A binder for this dual specificity protein phosphatase faces a mixed chemical problem. The site is built largely from loops, where aromatic and aliphatic side chains lie among charges, so covering the greasy patches also takes water away from polar groups that then need new partners.

The target sequence is: MKKSSPAKQLPPPAEVTVPDNEVTVQQLNELLANSSGFYSLPTQHFNEVFPRIYVGNAFVGQNLMRLQKLGVTHILNAAEGNSFMHVNTNAEFYAGSGIAYHGIQANDKPQFNISNYFEEAADFIDKALAHNNGKGKVYVHCREGYSRSPTIVIAYLMMRHKLDARVAVATVRMKREIGPNDGFLRQLCQLNEKLAKEGKLKGVMPVMAAKLKAK

The starting design, a helical minibinder of 73 residues, is: SLRRRRRRLAARYYESDSEEERRRYAYLANAVGRLLAATDPDERAYHLDYLAEFGRYYGPETAREIAEALRDD

Predicted starting complex, target first:
Amino acid sequence: MKKSSPAKQLPPPAEVTVPDNEVTVQQLNELLANSSGFYSLPTQHFNEVFPRIYVGNAFVGQNLMRLQKLGVTHILNAAEGNSFMHVNTNAEFYAGSGIAYHGIQANDKPQFNISNYFEEAADFIDKALAHNNGKGKVYVHCREGYSRSPTIVIAYLMMRHKLDARVAVATVRMKREIGPNDGFLRQLCQLNEKLAKEGKLKGVMPVMAAKLKAK
Amino acid sequence: SLRRRRRRLAARYYESDSEEERRRYAYLANAVGRLLAATDPDERAYHLDYLAEFGRYYGPETAREIAEALRDD
């Protein structure tokens, strides 16, 4: 759940613009808000947010039978650790299940540098999707499936599918209520700027933008 | 009633002054709501464990608020 700061003075909505390859935290937050301007918490334990990529919570992430029923072959714990805000699983927890494991010790705090893990997480997701002649499925989770794990998947879509941050956020949000913290959104904006300067992003897709407005 | 007390918990914490506090209390209200809606014993146990950890992490005042929200009349 996110609260926008009280607005003192804003330019008229129709005249708020940014350069084509410059994305702001405010733009990303606008894609996350519902029609009433508030953020929604997820109603499902997990959702398939991109073909064979799931984002979900720890309840299902710790349930071997549910994961096996879904056909999950790989699990990425974006909240590995022993504290309350973490999920205390490891490779041994999944030993014998046929599920490969990768853990990232991320904190759900604006000041945490989650972007340090974007490349290794994307590599693991790539490995999962290539598994068993392209039939692998990856479950990407944190405690709630709301902030850390959606950020990881959004970054993956940006880096590997060349989606600009707005399109990547919208792609995931269409499938699941999510709300990365503002620091994570800022890091996605920074990733967008880097990828744009390197010529590694596709242009804005008008069809996707229209689909987002319909929601 | 029981449902009214749980709704008040959510409303109070949505009025928090900071994003961090609001996010914290939104998660609390959501966990209470999921517990009340769950019929599967394993899911109920998970939410009870989550709420217990939540209370231990944020301190005795928060733990009291959780217990009060869950109290049967």

All structures and binding outcomes here are computed predictions, not measurements. Each variant is made from the working design, the best so far, and compared with it. Replacements are always in the binder.

Introduce Arg34 to Phe, in helix 2, and what you get is a predicted improvement in binding. The arginine hydrogen-bonds to the backbone of target Pro42, whereas the phenylalanine lies against target Thr43, Gln44 and His45. A broad, rigid ring probably covers this loop better than a flexible charged chain. Phe34 is carried forward.

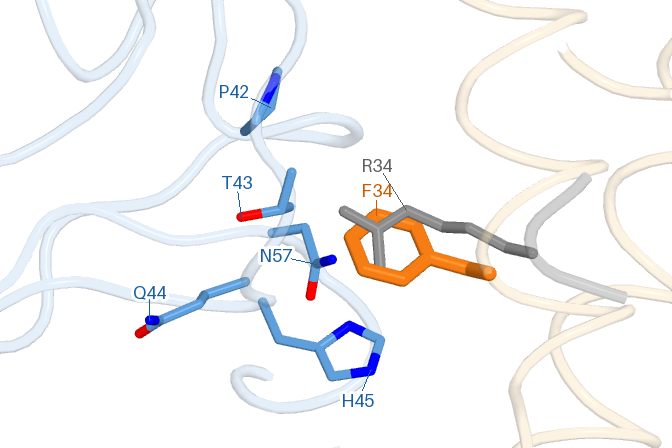
Arg34 to Phe beside target Pro42 through His45, with the old side chain gray, the new one orange and target residues blue. The close-ups each come from a single predicted structure, whose polar contacts are dashed; the text counts only contacts that most of the models share.

The modeled complex suggests that Glu20 to Asp, Tyr46 to Met and Tyr50 to Asp together greatly loosen binding. Before, Glu20 pairs with target Lys109, Tyr46 covers target Ala58 and Phe59, and Tyr50 meets target Phe84, Arg143 and Glu144. Afterward the binder cannot be placed reliably, plausibly because helix 3 loses two large rings.

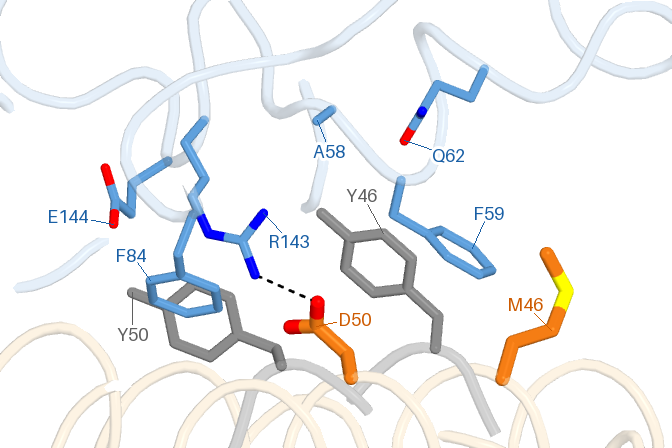
Tyr50 to Asp and Tyr46 to Met, with target Phe59, Phe84, Arg143 and Glu144.

After Tyr27 to Glu, in helix 2, predicted affinity is lower. The tyrosine hydrogen-bonds to target Asp108 and rests against target Glu144 and Tyr146. Glutamate gives up these contacts and brings a negative charge near that aspartate, so lost packing and repulsion may both contribute.

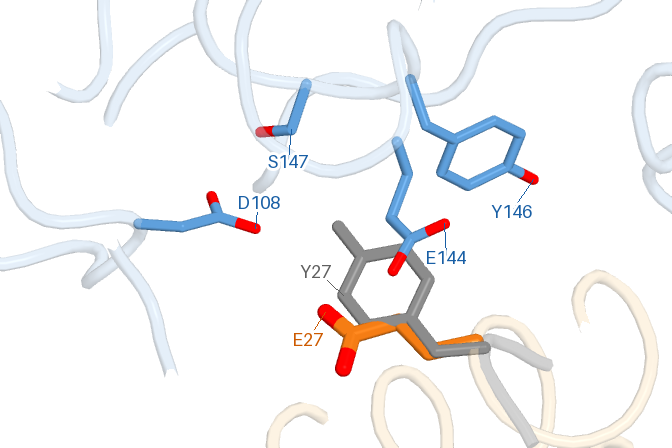
Tyr27 to Glu, with target Asp108, Glu144 and Tyr146.

Combining Asn30 to Ala, Phe54 to Leu and Ile66 to Val is likely very detrimental to binding. Ala30 loses a hydrogen bond to the target Pro42 backbone, Leu54 still touches target Phe84, and position 66 has no lasting contact. The binder shifts and its Glu53 loses a salt bridge to target Arg143, but no single replacement can be blamed.

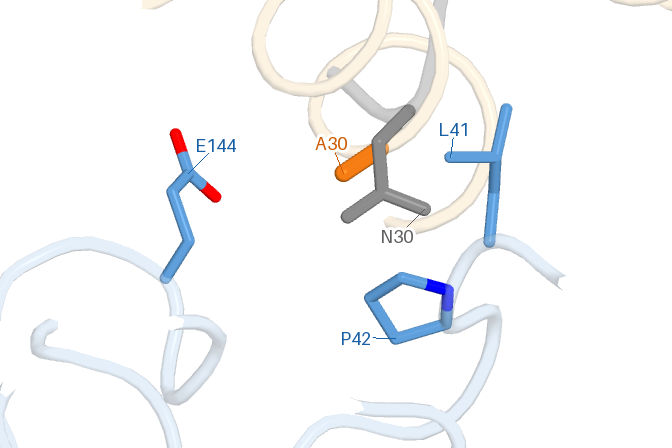
Asn30 to Ala, with target Leu41 and Pro42.

Introduce Phe34 to Asn, Glu43 to Leu and Tyr50 to Glu, and predicted binding declines steeply, leaving no dependable docking arrangement. Two interface rings disappear, along with the Glu43 carboxylate that hydrogen-bonds to target His45. The variant probably removes too many supports at once.

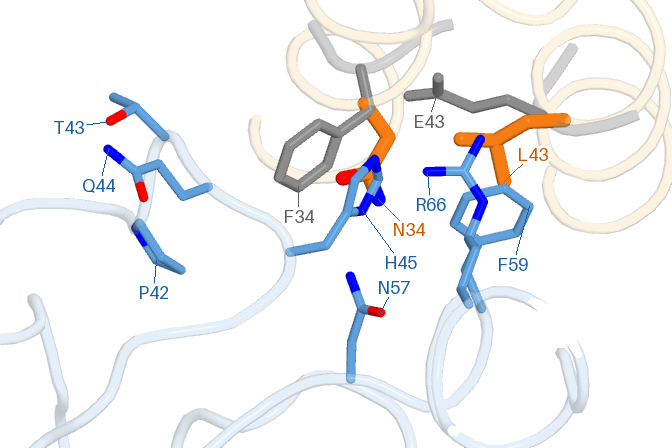
Glu43 to Leu and Phe34 to Asn, laid onto the earlier pose, with target Gln44, His45 and Phe59.

Modeling suggests that Tyr13 to Ala, Tyr14 to Glu and Phe34 to Lys loosen binding. Both new helix 1 residues touch target Tyr39, though position 14 leaves target Phe38. Lys34 trades the ring's packing for a hydrogen bond to the target Pro42 backbone, much like the original arginine, which may explain the decline.

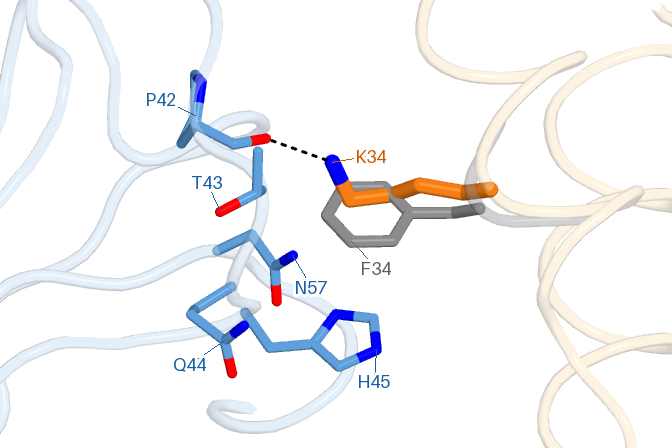
Phe34 to Lys, with target Pro42 through His45.

After Asp17 to Thr, Tyr50 to Phe and Tyr58 to Lys, computed affinity is much lower. Position 17 has no steady partner, and Tyr58 only grazes target Phe84 beforehand. Phe50 keeps the packing against target Phe84 and Arg143 but cannot hydrogen-bond to target Glu144. The missing hydroxyl is a reasonable suspect, although it is not tested alone.

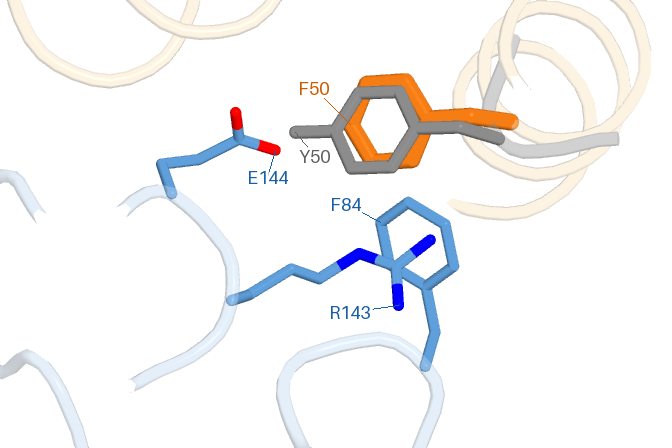
Tyr50 to Phe, with target Phe84, Arg143 and Glu144.

Together, Tyr14 to Arg, Ala26 to Ile and Ala31 to Asn are likely beneficial for binding. Position 14 stays against target Phe38. In helix 2, where the alanines contribute little, Ile26 reaches target Tyr39 and Tyr146, and Asn31 hydrogen-bonds to target Glu144. Binder Asp42 also gains a salt bridge to target Arg66. Filling unused space plausibly helps, and all three replacements join the working design.

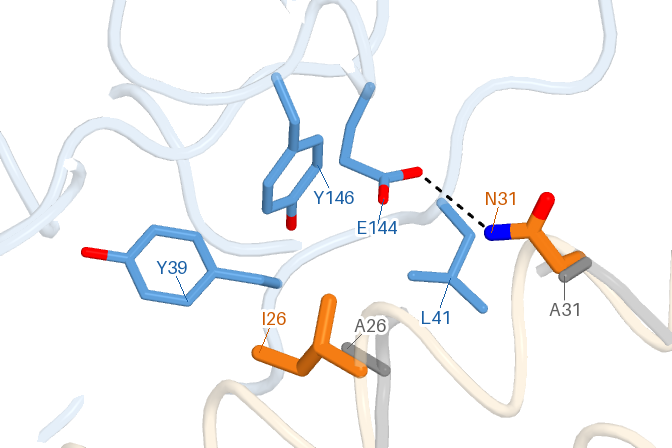
Ala26 to Ile and Ala31 to Asn, with target Tyr39, Leu41, Glu144 and Tyr146.

Introduce Arg14 to Lys, Ile26 to Gln and Glu43 to Ile, and expect a large decline in binding. Lys14 still meets target Phe38, but Gln26 loses target Tyr146, and Ile43 keeps its packing without the hydrogen bond to target His45. Putting an amide among hydrophobic groups and a hydrocarbon beside a polar partner may be doubly costly.

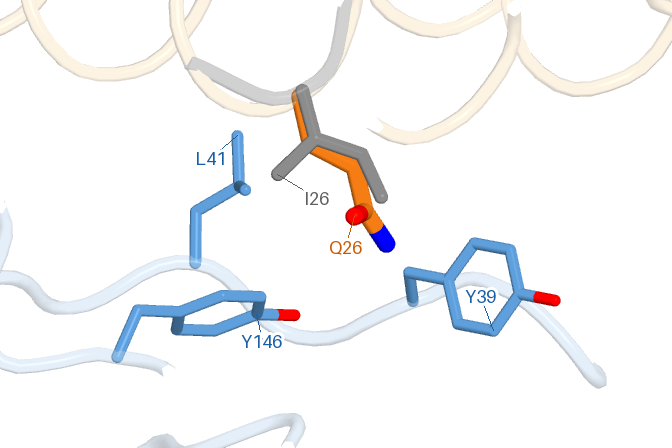
Ile26 to Gln, with target Tyr39, Leu41 and Tyr146.

In the modeled complex, Ile26 to Val, Tyr27 to Lys and Glu53 to Ile loosen binding. Val26 retains contact with target Tyr146. Lys27 forms a salt bridge with target Asp108, but leaves target Tyr146 and approaches the target's positive Arg148, while Ile53 cannot pair with target Arg143. A new salt bridge apparently need not repay what is surrendered.

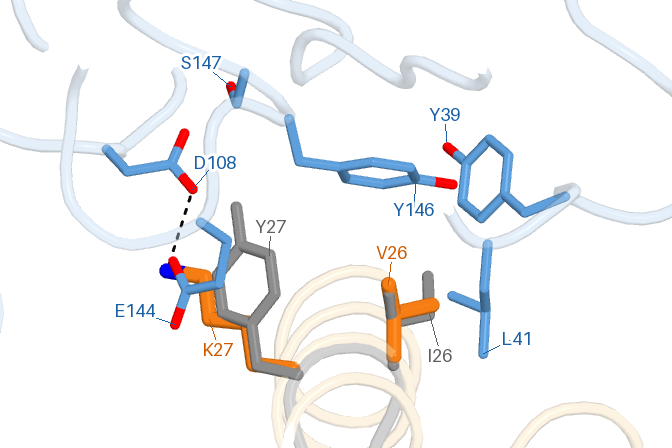
Tyr27 to Lys and Ile26 to Val, with target Leu41, Asp108 and Tyr146.

After Glu19 to Asn, Asn31 to Tyr and Tyr50 to Phe, predicted affinity is far lower. The binder sits differently, position 19 loses its hydrogen bond to the target Asp182 backbone, and positions 31 and 50 both lose theirs to target Glu144. These polar links may help set the binder's orientation.

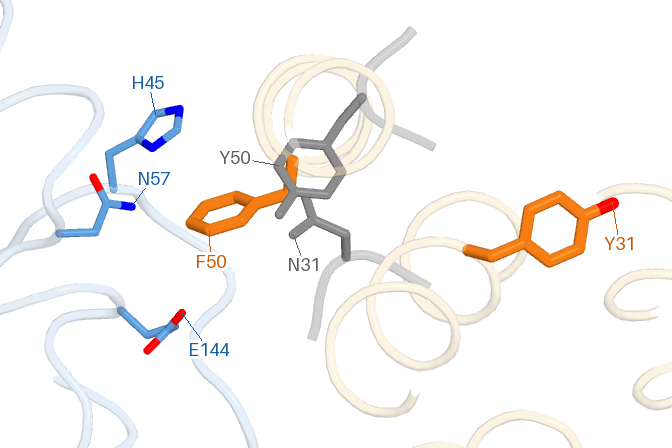
Tyr50 to Phe and Asn31 to Tyr, with the old binder laid onto the new pose beside target His45, Asn57 and Glu144.

The combination of Glu19 to Gln, Glu43 to Ser and His47 to Glu is likely to harm binding severely. No trustworthy pose emerges. In the working design, Glu19 contacts target Asp182, and Glu43 and His47 both hydrogen-bond to target His45, so disturbing that pair is one possible cause.

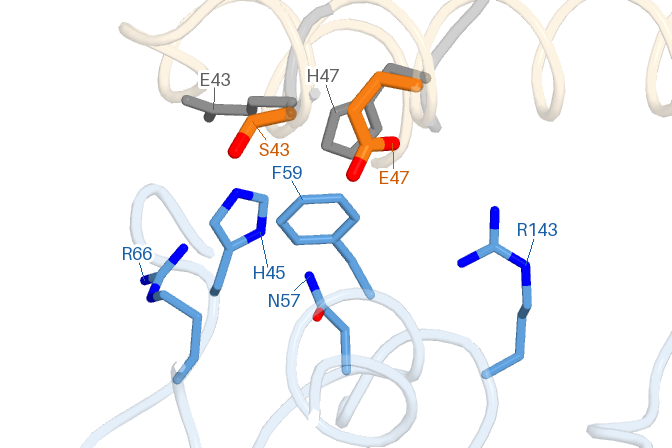
Glu43 to Ser and His47 to Glu, with target His45 and Phe59.

Introduce Asn31 to Ala, Phe34 to Gln and Ala37 to Glu, and modeled binding declines. Ala31 cannot hydrogen-bond to target Glu144, and Gln34 merely brushes the loop that the ring covers. Position 37 has no steady contact either way, making the first two the likelier causes.

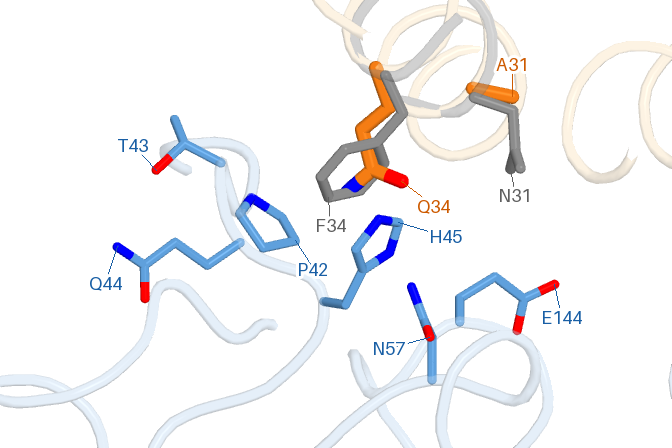
Phe34 to Gln and Asn31 to Ala, with target Pro42 through His45 and Glu144.

The prediction for Arg23 to Leu, Phe34 to Asp and Asp40 to Thr is much looser binding, with no convincing placement. Besides the ring at 34, the variant removes an arginine that hydrogen-bonds to the target Gly179 backbone and a loop aspartate paired with target Arg66. Any of these losses could matter.

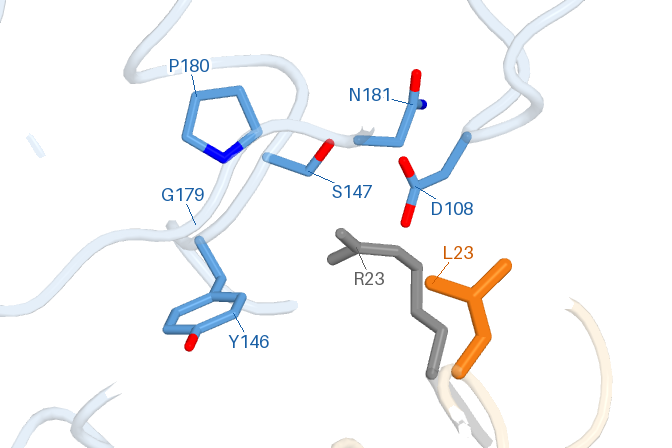
Arg23 to Leu, laid onto the earlier pose, with target Asp108, Gly179 and Asn181.

After Arg5 to Ala, Asp17 to Arg and Asn30 to Ser, predicted affinity is higher. Positions 5 and 17 have no lasting target contact, and Ser30 only skims target Leu41 and Pro42, giving up the asparagine's hydrogen bond. Elsewhere, binder Tyr13 gains a hydrogen bond to the target Tyr39 backbone, and binder Ile26 reaches target Leu41. The smaller serine may let neighbors settle, though the contacts leave the cause uncertain. All three are kept.

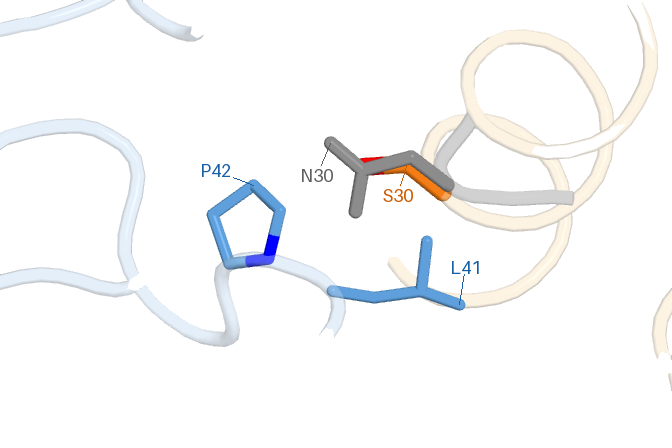
Asn30 to Ser, with target Leu41 and Pro42.

Together, Ala11 to Arg, Arg24 to Ala and Asp49 to Arg are likely detrimental to binding. These positions, in helices 1, 2 and 3, have no steady target partner before or after, so the contacts do not explain the result.

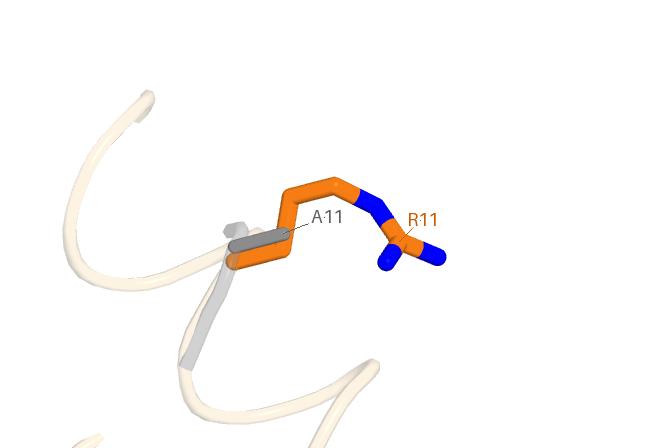
Ala11 to Arg, with no target residue close enough to draw.

Introduce Phe34 to Tyr, Asp42 to Gln and Tyr50 to Glu, and what you get is a predicted decline in binding. Tyr34 hydrogen-bonds to the target Gln44 backbone but leaves target Thr43, and Gln42 loses links to target Asn63 and Arg66. Glu50 pairs with target Arg143, yet abandons target Phe84 and sits near the target's negative Glu144, which may cancel the benefit.

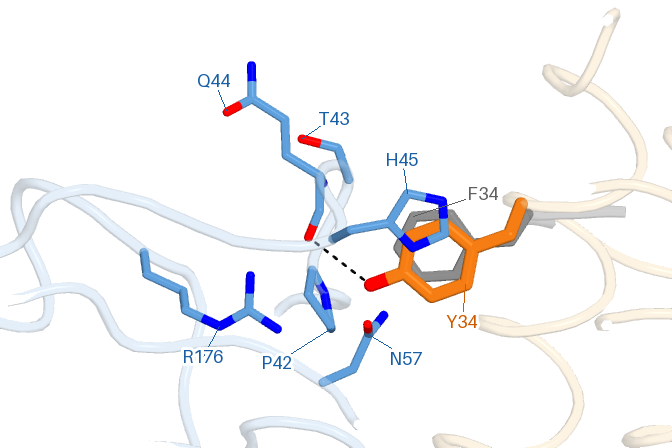
Phe34 to Tyr, with target Thr43, Gln44 and His45.

The best design overall carries Arg5 to Ala, Tyr14 to Arg, Asp17 to Arg, Ala26 to Ile, Asn30 to Ser, Ala31 to Asn and Arg34 to Phe. It is predicted to bind far better than the start, through a confidently modeled interface.

Its sequence is: SLRRARRRLAARYRESRSEEERRRYIYLASNVGFLLAATDPDERAYHLDYLAEFGRYYGPETAREIAEALRDD

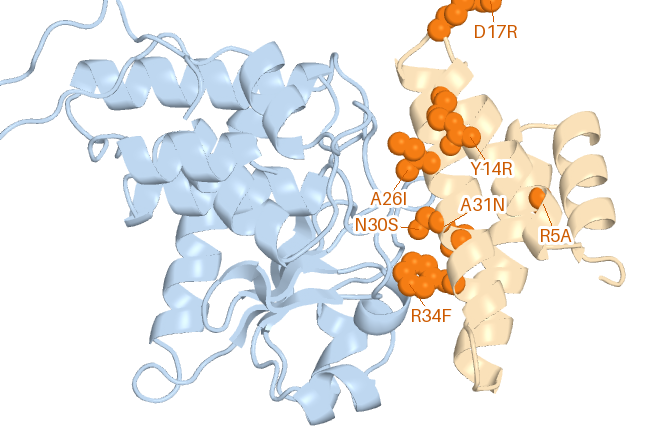
The final complex, with the target pale blue, the binder pale orange and side chains that differ from the start as orange spheres.

The predictions favor an interface carried by binder helices 2 and 3. The clearest evidence, from single replacements, supports phenylalanine at 34 against target Thr43 through His45, and tyrosine at 27 beside target Asp108 and Tyr146. Combined replacements suggest keeping both ring and hydroxyl at 50, a branched hydrophobic residue at 26, and aromatic residues at 46 and 54 against target Phe59 and Phe84, respectively.

Around these, the predictions favor matched polar partners: binder Arg23 with target Asp108, binder Asp40 and Asp42 with target Arg66, binder Glu43 and His47 with target His45, and binder Glu53 with target Arg143. They disfavor acids at 27 and 50, near the target's own carboxylates, and trading interface rings for charged or small polar side chains, even when a new salt bridge forms.